Greasy and charged side chains crowd together at this site on a fungal BolA-like protein. Leucines and a valine lie among lysines, arginines and glutamates, so a binder has to cover hydrophobic surface without stranding the charges beside it. None of these binders has been made or tested, and every structure and binding effect is predicted.

The target sequence is: MRLLSRRAVLLRAAPRPSLPRPSSALQPPEHLNSAEADIFATLSSGLTPTALEVQDISGGCGSMYALSVTSEKFRGLSTVKRHRLVNEVLKGRVEKWHGLQVRCYLPEGK

The starting binder, a nanobody, is: QVQLVESGGGLVQPGRSLRLSCAASGYTLGNAIVAWYRQAPGKQRELVASISPSGSTLYADSVKGRFTISRDNGKNTVYLQMNSLKPEDTAVYYCNVLNSPYWGQGTQVTVSS

Folding the sequences together gives this model.
């Protein structure tokens, strides 16, 4: 005796955008270099994101990064405050960089 | 194993103050970002304030200037001083170590108009 899958009922309606990767157990992409992987692990630990992207945008020099972070931990915060929270999680690393581009979202896409 | 215990909630009139405490055992709060969250009836849990290991603080815009987060490492306790309370501050307040799944039981704050 098993419960029937409810996903079949939910799939019939509208075209829906792809959801971010599931929470808590995000796997780092295989293409990350060691510095990107360290940043990925640090953000995963500090913000428990449901989606996370990390990219060295300095041509591999490790001096500029683009981040996209989706986390429930941002709920209640303005965009500026979300960025400050990310900076606090990255304290000790971000001070050494020439630049950081960050986008912070709630799981529902904002 | 980690235990977080919130206390200090209660029923108060608008404009009054409360001080919440989050005491930890099995974990040193000074080593992590610790935050207070709140969840009002029918709403999602939202961040109110956080304090980092270095003592840097961050506040949601809705409470800035009224709430103050602080830490006493000797007591392994984080506090939330809530002044000028408003009915919209009514919620269950939880403390959380930001980089882990550890949550306290929550403490109810009710501000009745």
């Amino acid at each position: 005796m098993r419960l029937l899958s409810r996903r079949a009922v939910l799939l019939r309606a509208a075209p829906r955008p792809s959801l971010p990767r599931p929470s808590s157990a995000l796997q780092p992409p295989e293409h990350l270099n060691s510095a990107e992987a360290d940043i990925f692990a640090t953000l995963s630990s500090g913000l428990t994101p449901t989606a996370l992207e990390v990219q060295d945008i300095s041509g591999g020099c490790g001096s500029m990064y683009a981040l996209s972070v989706t986390s429930e931990k941002f709920r209640g915060l303005s965009t500026v405050k979300r960025h400050r929270l990310v900076n606090e999680v990255l304290k000790g690393r971000v001070e050494k960089w020439h630049g950081l581009q960050v986008r912070c979202y709630l799981p529902e896409g904002k | 194993q980690v235990q977080l215990v919130e206390s200090g909630g209660g029923l108060v009139q608008p404009g009054r103050s409360l001080r919440l405490s989050c005491a930890a055992s099995g974990y040193t709060l000074g080593n992590a970002i610790v935050a207070w969250y709140r969840q009002a009836p029918g709403k999602q849990r939202e961040l109110v304030a956080s304090i980092s290991p270095s003592g840097s603080t961050l506040y949601a815009d809705s409470v800035k200037g009224r709430f103050t987060i602080s830490r006493d490492n000797g007591k392994n306790t984080v506090y939330l001083q809530m002044n000028s309370l408003k009915p919209e501050d009514t919620a269950v307040y939880y403390c959380n170590v930001l980089n882990s799944p550890y949550w306290g039981q929550g403490t109810q704050v009710t501000v009745s108009s």

Numbering runs sequentially along each chain, with no antibody scheme. Initially, the binder's CDR1 rests on target E88 and V89, CDR2 lies along the helix bearing K81, R84 and L85, and CDR3 reaches K73. Its framework meets target R75, L77 and K81. Each step mutates the incumbent, the best design so far.

Q: Would N to S at position 99, in CDR3, likely compromise the binder's hold on the target?

A: Unlikely; the hold is predicted to tighten greatly. Binder N99 only grazes target S45 and G46, and serine adds light contact with T48 and K73. Next door, binder L98 now packs against target L47, and binder S100 gains a backbone hydrogen bond to K73. A smaller side chain probably lets the loop settle closer. This variant becomes the incumbent.

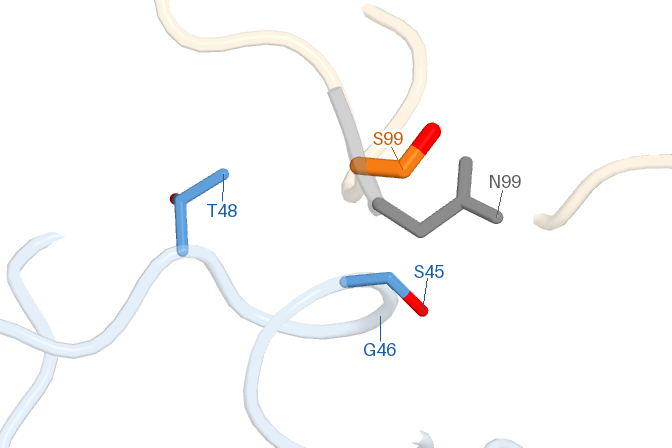
N to S at position 99 near target S45, G46 and T48, the old binder laid onto the new pose, with the old side chain gray, the new one orange and target residues blue. In every panel, a dashed line is a polar contact in that particular model; some don't hold up in repeat predictions, and the text doesn't count them.

Q: Does L to Y at position 98, in CDR3, make the association less stable?

A: Yes, far less stable, by prediction. Binder L98 nestles against target L47 and L85 and makes a backbone hydrogen bond to K73. With tyrosine, no reliable pose emerges, perhaps because a rigid ring cannot fit where leucine does. Leucine stays.

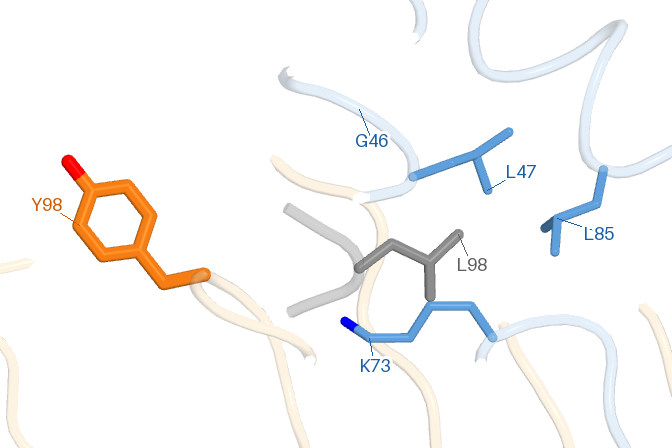
L to Y at position 98, laid onto the earlier pose beside target G46, L47, K73 and L85.

Q: What is the call on N to P at position 96, in CDR3: keep, cut, or indifferent?

A: Cut; predicted binding worsens sharply. Binder N96 hydrogen bonds to target K73, while the proline variant has no dependable placement. Proline removes that polar side chain, but it also restricts the backbone and lacks an amide hydrogen, so it may distort the base of the loop.

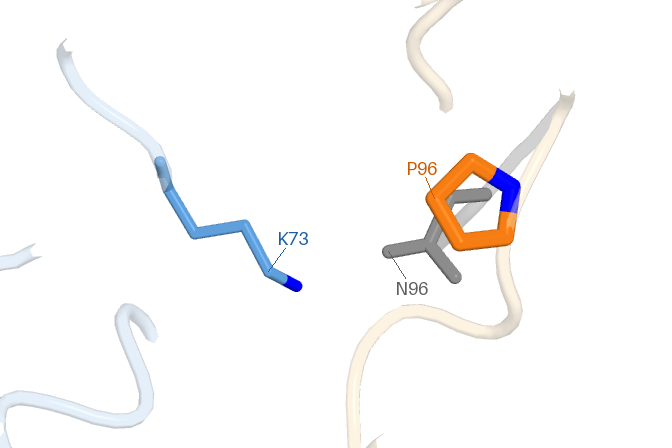
N to P at position 96, laid onto the earlier pose beside target K73.

Q: Is S to K at position 54, in CDR2, likely to loosen the binder's grip?

A: Yes, the modelled grip loosens greatly. Binder S54 brushes target E88 and K91, whereas lysine finds no lasting partner. Binder S56 gains a hydrogen bond to E88, without rescuing the design. A long, positive side chain may be unwelcome so near K91. Serine remains.

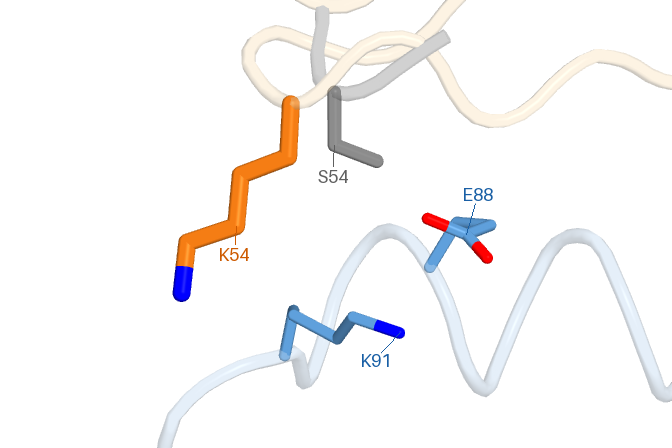
S to K at position 54, with target E88 and K91.

Q: Does Y to R at position 59, in CDR2, destabilize the complex?

A: No, the complex is predicted to become more stable. Both residues hydrogen bond to target K81 through the backbone. Meanwhile, binder L47 loses its packing on target L77, and binder N96 its bond to K73. These contacts do not explain the gain, though they suggest the N96 bond is dispensable. R59 joins S99 in the incumbent.

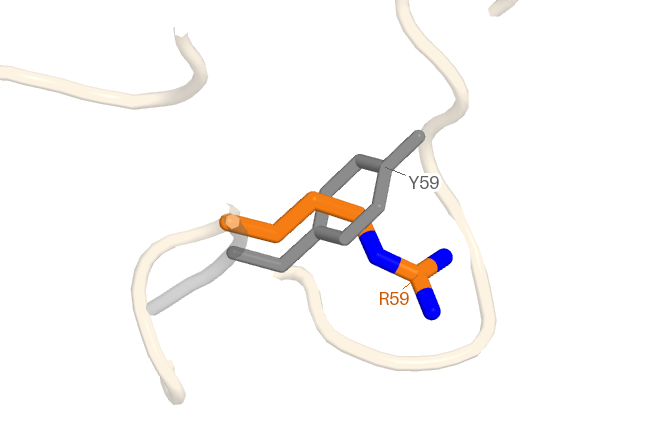
Y to R at position 59, with no target residue near enough to draw.

Q: Keep, cut, or indifferent on L to Q at position 98?

A: Cut; computed binding falls steeply. In the incumbent, binder L98 packs against target L47, K73 and L85, but glutamine yields no trustworthy pose. It is roughly leucine's size, so the likely trouble is a polar amide among hydrocarbon surfaces.

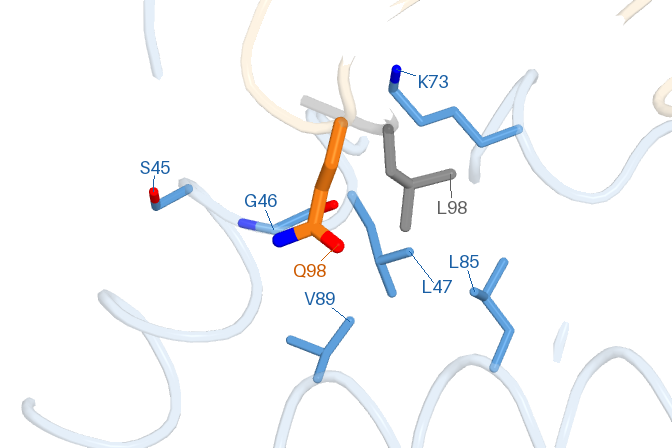
L to Q at position 98, with target S45, G46, L47, K73, L85 and V89.

Q: Would L to T at position 98 likely compromise the hold?

A: Yes, severely, according to the prediction. Threonine keeps the backbone bond to target K73 and adds a hydrogen bond to the backbone of G46, but loses leucine's packing. Elsewhere, binder I33 meets target L85, binder L47 regains L77, and binder N96 bonds to K73 again. Apparently none of this replaces a well-fitted hydrophobic side chain, so the mutation is dropped.

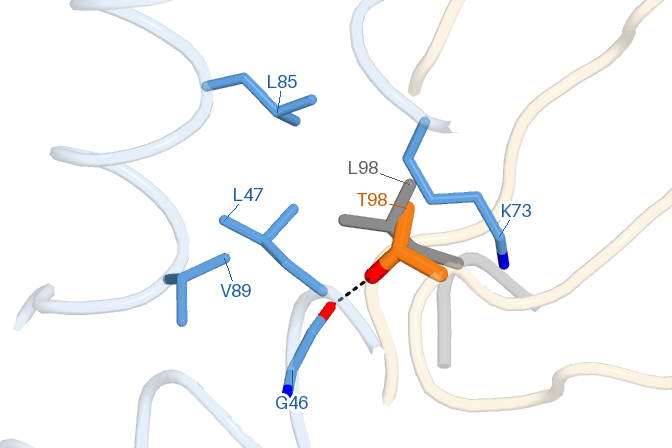
L to T at position 98, with target G46, L47, K73, L85 and V89.

Q: Does S to G at position 50, in CDR2, make the association less stable?

A: Yes, the modelled association is much less stable. Binder S50 only skims target L85, and glycine makes no steady contact. So small a loss hardly accounts for the result; glycine's flexibility may unsettle the strand leading into the loop. Serine is retained.

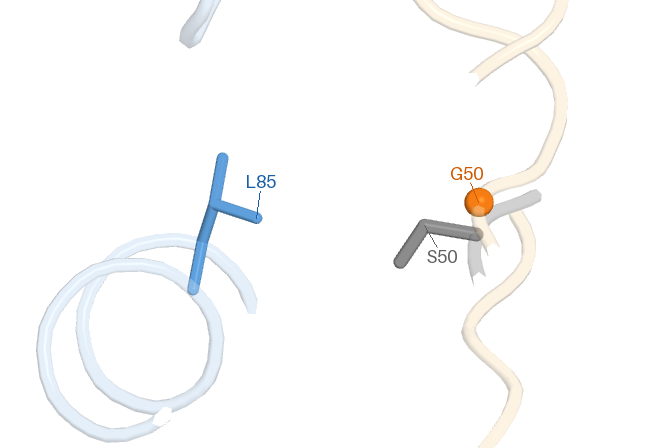
S to G at position 50, with target L85.

Q: What is the call on L to Y at position 98, now with R59 present?

A: Cut; predicted binding is again far worse. Leucine's fit against target L47, K73 and L85 gives way to an uncertain pose. The same result in both backgrounds suggests a local problem with the ring.

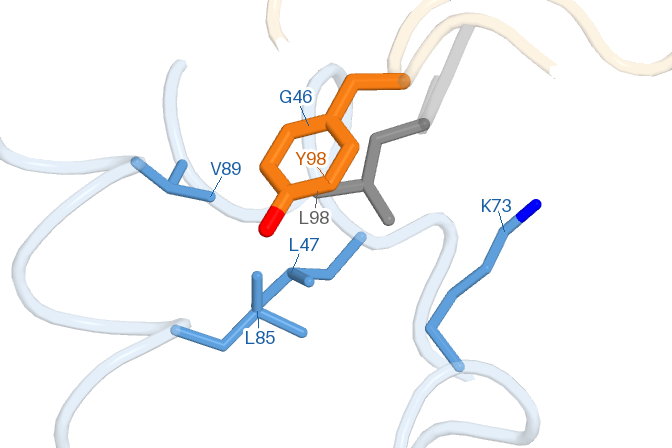
L to Y at position 98, laid onto the earlier pose beside target G46, L47, K73, L85 and V89.

Q: Would L to D at position 98 be likely to weaken the hold?

A: Yes, it is expected to weaken drastically. Aspartate could in principle pair with target K73, yet no credible pose appears. Binder L98 also lies against target L47 and L85, and burying a carboxylate there probably costs more than a salt bridge could repay. The incumbent stands.

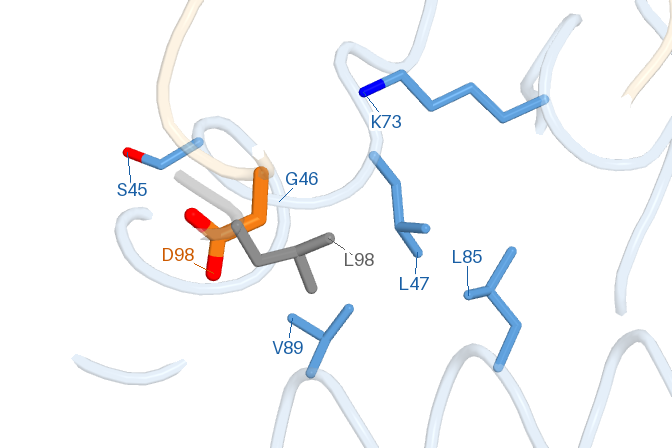
L to D at position 98, with target S45, G46, L47, K73, L85 and V89.

Q: Does L to I at position 58, in CDR2, make the complex less stable?

A: No, predicted stability rises. Isoleucine keeps leucine's packing on target K81, R84 and L85 but gives up L77, which binder L47 takes up. Binder S56 also gains a hydrogen bond to target E88. Lysine and arginine have hydrocarbon stems that suit a greasy partner, and isoleucine's earlier branch may fit them better. I58 enters the incumbent.

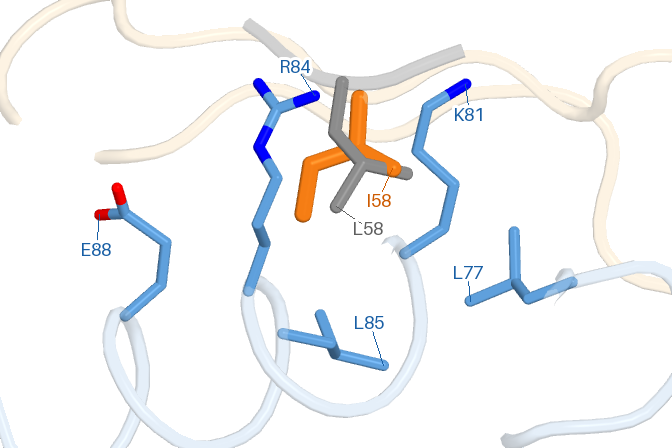
L to I at position 58, with target L77, K81, R84, L85 and E88.

Q: Keep, cut, or indifferent on V to Y at position 97, in CDR3?

A: Indifferent; computed binding is about level, although the pose shifts. Neither residue holds a steady contact with the target, which may be why the extra bulk is tolerated. The incumbent keeps valine.

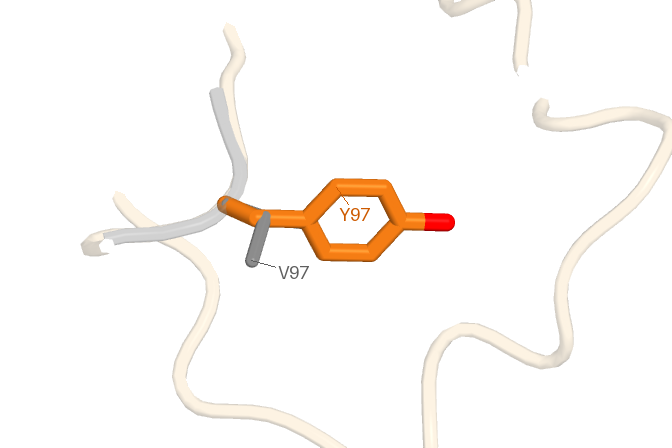
V to Y at position 97, with no target residue near enough to draw.

Q: Would S to A at position 54 likely compromise the hold?

A: Unlikely; the predicted hold stays about the same. Binder S54 just grazes target E88, and alanine lets that contact go. The hydroxyl thus seems unimportant, pointing to lysine's size or charge as the earlier problem. With nothing gained, serine stays.

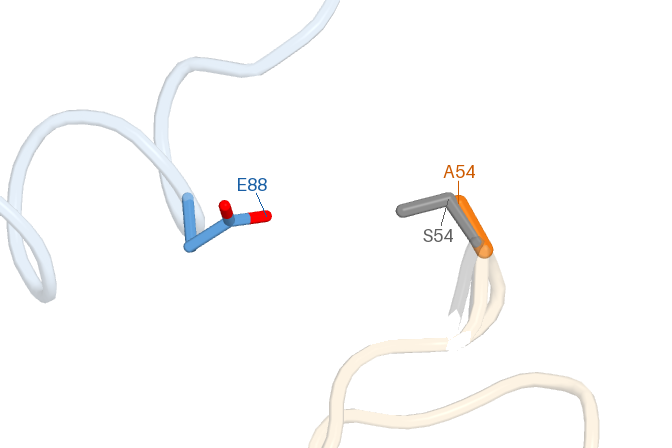
S to A at position 54, with target E88.

Q: Does L to W at position 98 destabilize the association?

A: Yes, the prediction is far less stable. Binder L98 fits against target L47, K73 and L85, while tryptophan leaves no convincing pose. As with tyrosine, the ring is probably too large, so hydrophobicity alone seems insufficient. Leucine remains.

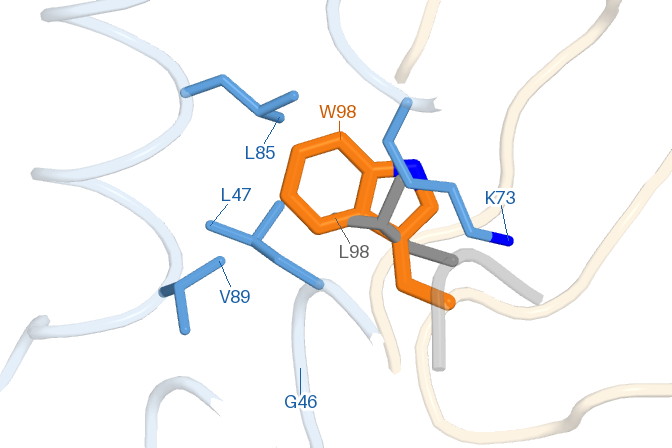
L to W at position 98, laid onto the earlier pose beside target G46, L47, K73, L85 and V89.

Q: What is the call on S to A at position 99: keep, cut, or indifferent?

A: Indifferent; modelled binding is essentially flat. Binder S99 now packs against target G46, whereas alanine lightly touches S45 and G46, and binder L98 slips off target L47. Serine's advantage over asparagine therefore seems to come from smallness more than from its hydroxyl. The incumbent is unchanged.

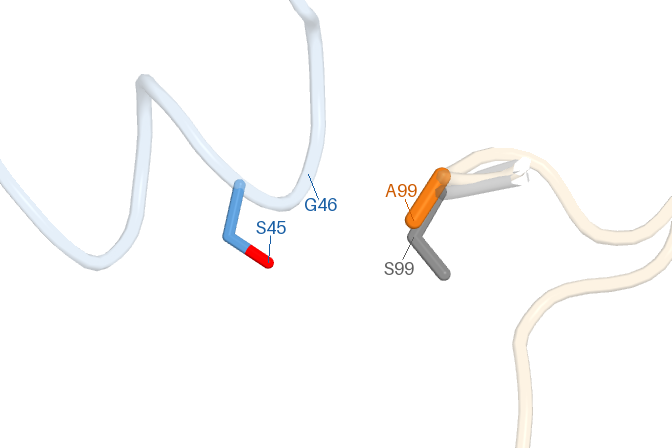
S to A at position 99 near target S45 and G46, the old binder laid onto the new pose.

Q: Is I to L at position 33, in CDR1, likely to loosen the grip?

A: Yes, the grip is predicted to loosen. Both isomers pack on target E88 and V89, but CDR3 changes. Binder L98 loses its packing on target L47 and K73, and binder S99 leaves G46, while binder N96 recovers its bond to K73. Isoleucine's shape may help seat the neighbouring loop, and it is retained.

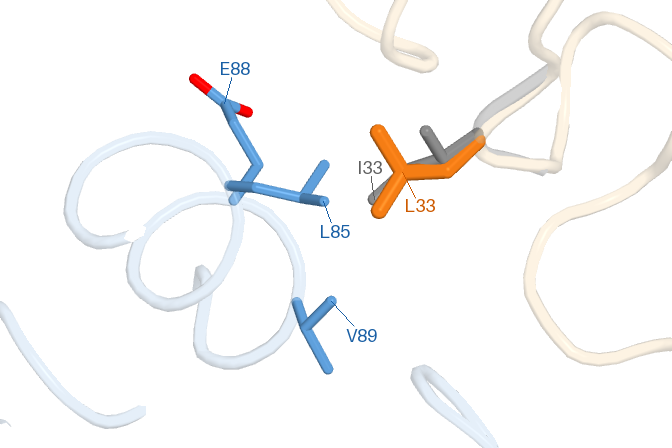
I to L at position 33, with target L85, E88 and V89.

Q: Does I to T at position 58 make the association less stable?

A: Yes, much less stable in the computed result. Binder I58 covers target K81, R84 and L85, and with threonine no reliable pose is found. Threonine branches like isoleucine but is smaller and polar, suggesting that hydrophobic bulk matters here. Isoleucine stays.

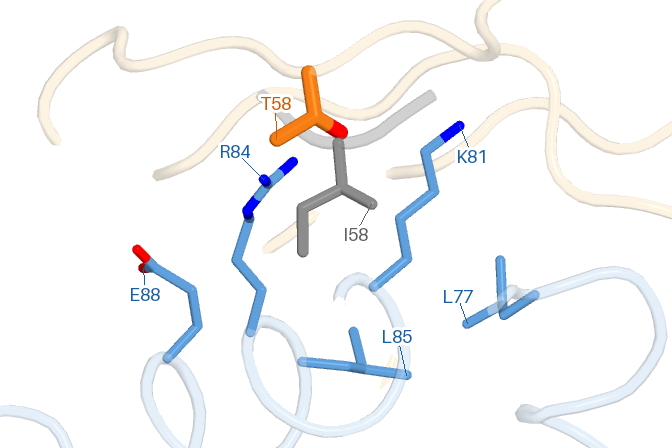
I to T at position 58, with target L77, K81, R84, L85 and E88.

The best design carries N to S at position 99, Y to R at position 59 and L to I at position 58. It has a confidently modelled interface and is predicted to bind far better than the start.

Its sequence is: QVQLVESGGGLVQPGRSLRLSCAASGYTLGNAIVAWYRQAPGKQRELVASISPSGSTIRADSVKGRFTISRDNGKNTVYLQMNSLKPEDTAVYYCNVLSSPYWGQGTQVTVSS

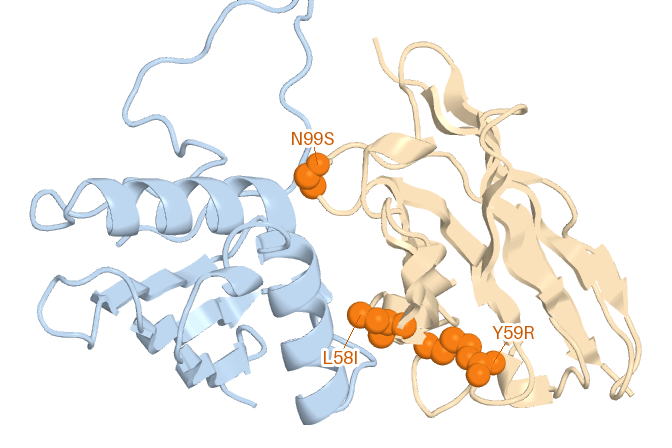
The final complex, with the target pale blue, the binder pale orange and the side chains that differ from the start as orange spheres.

The predictions favor fitted aliphatic side chains at the heart of this interface. Binder position 98 wants leucine against target L47, K73 and L85, and every aromatic, polar or charged replacement tried fares far worse. Isoleucine is preferred to leucine both at 58, over target K81, R84 and L85, and at 33, over E88 and V89. Position 99 favors a small residue, serine or alanine, beside target G46. Arginine is favored over tyrosine at 59, for reasons the contacts leave open.

Around that core, binder S52 and S56 hydrogen bond to target E88, the T57 backbone to R84, and the R59 backbone to K81. In the framework, binder D61 forms a salt bridge with K81, while Q44, E46 and L47 engage target R75, although these framework positions are never varied. The predictions argue against proline at binder position 96, glycine at 50, lysine at 54 and threonine at 58, and above all against trading the hydrophobic fit at 98 for a hydrogen bond or a charge.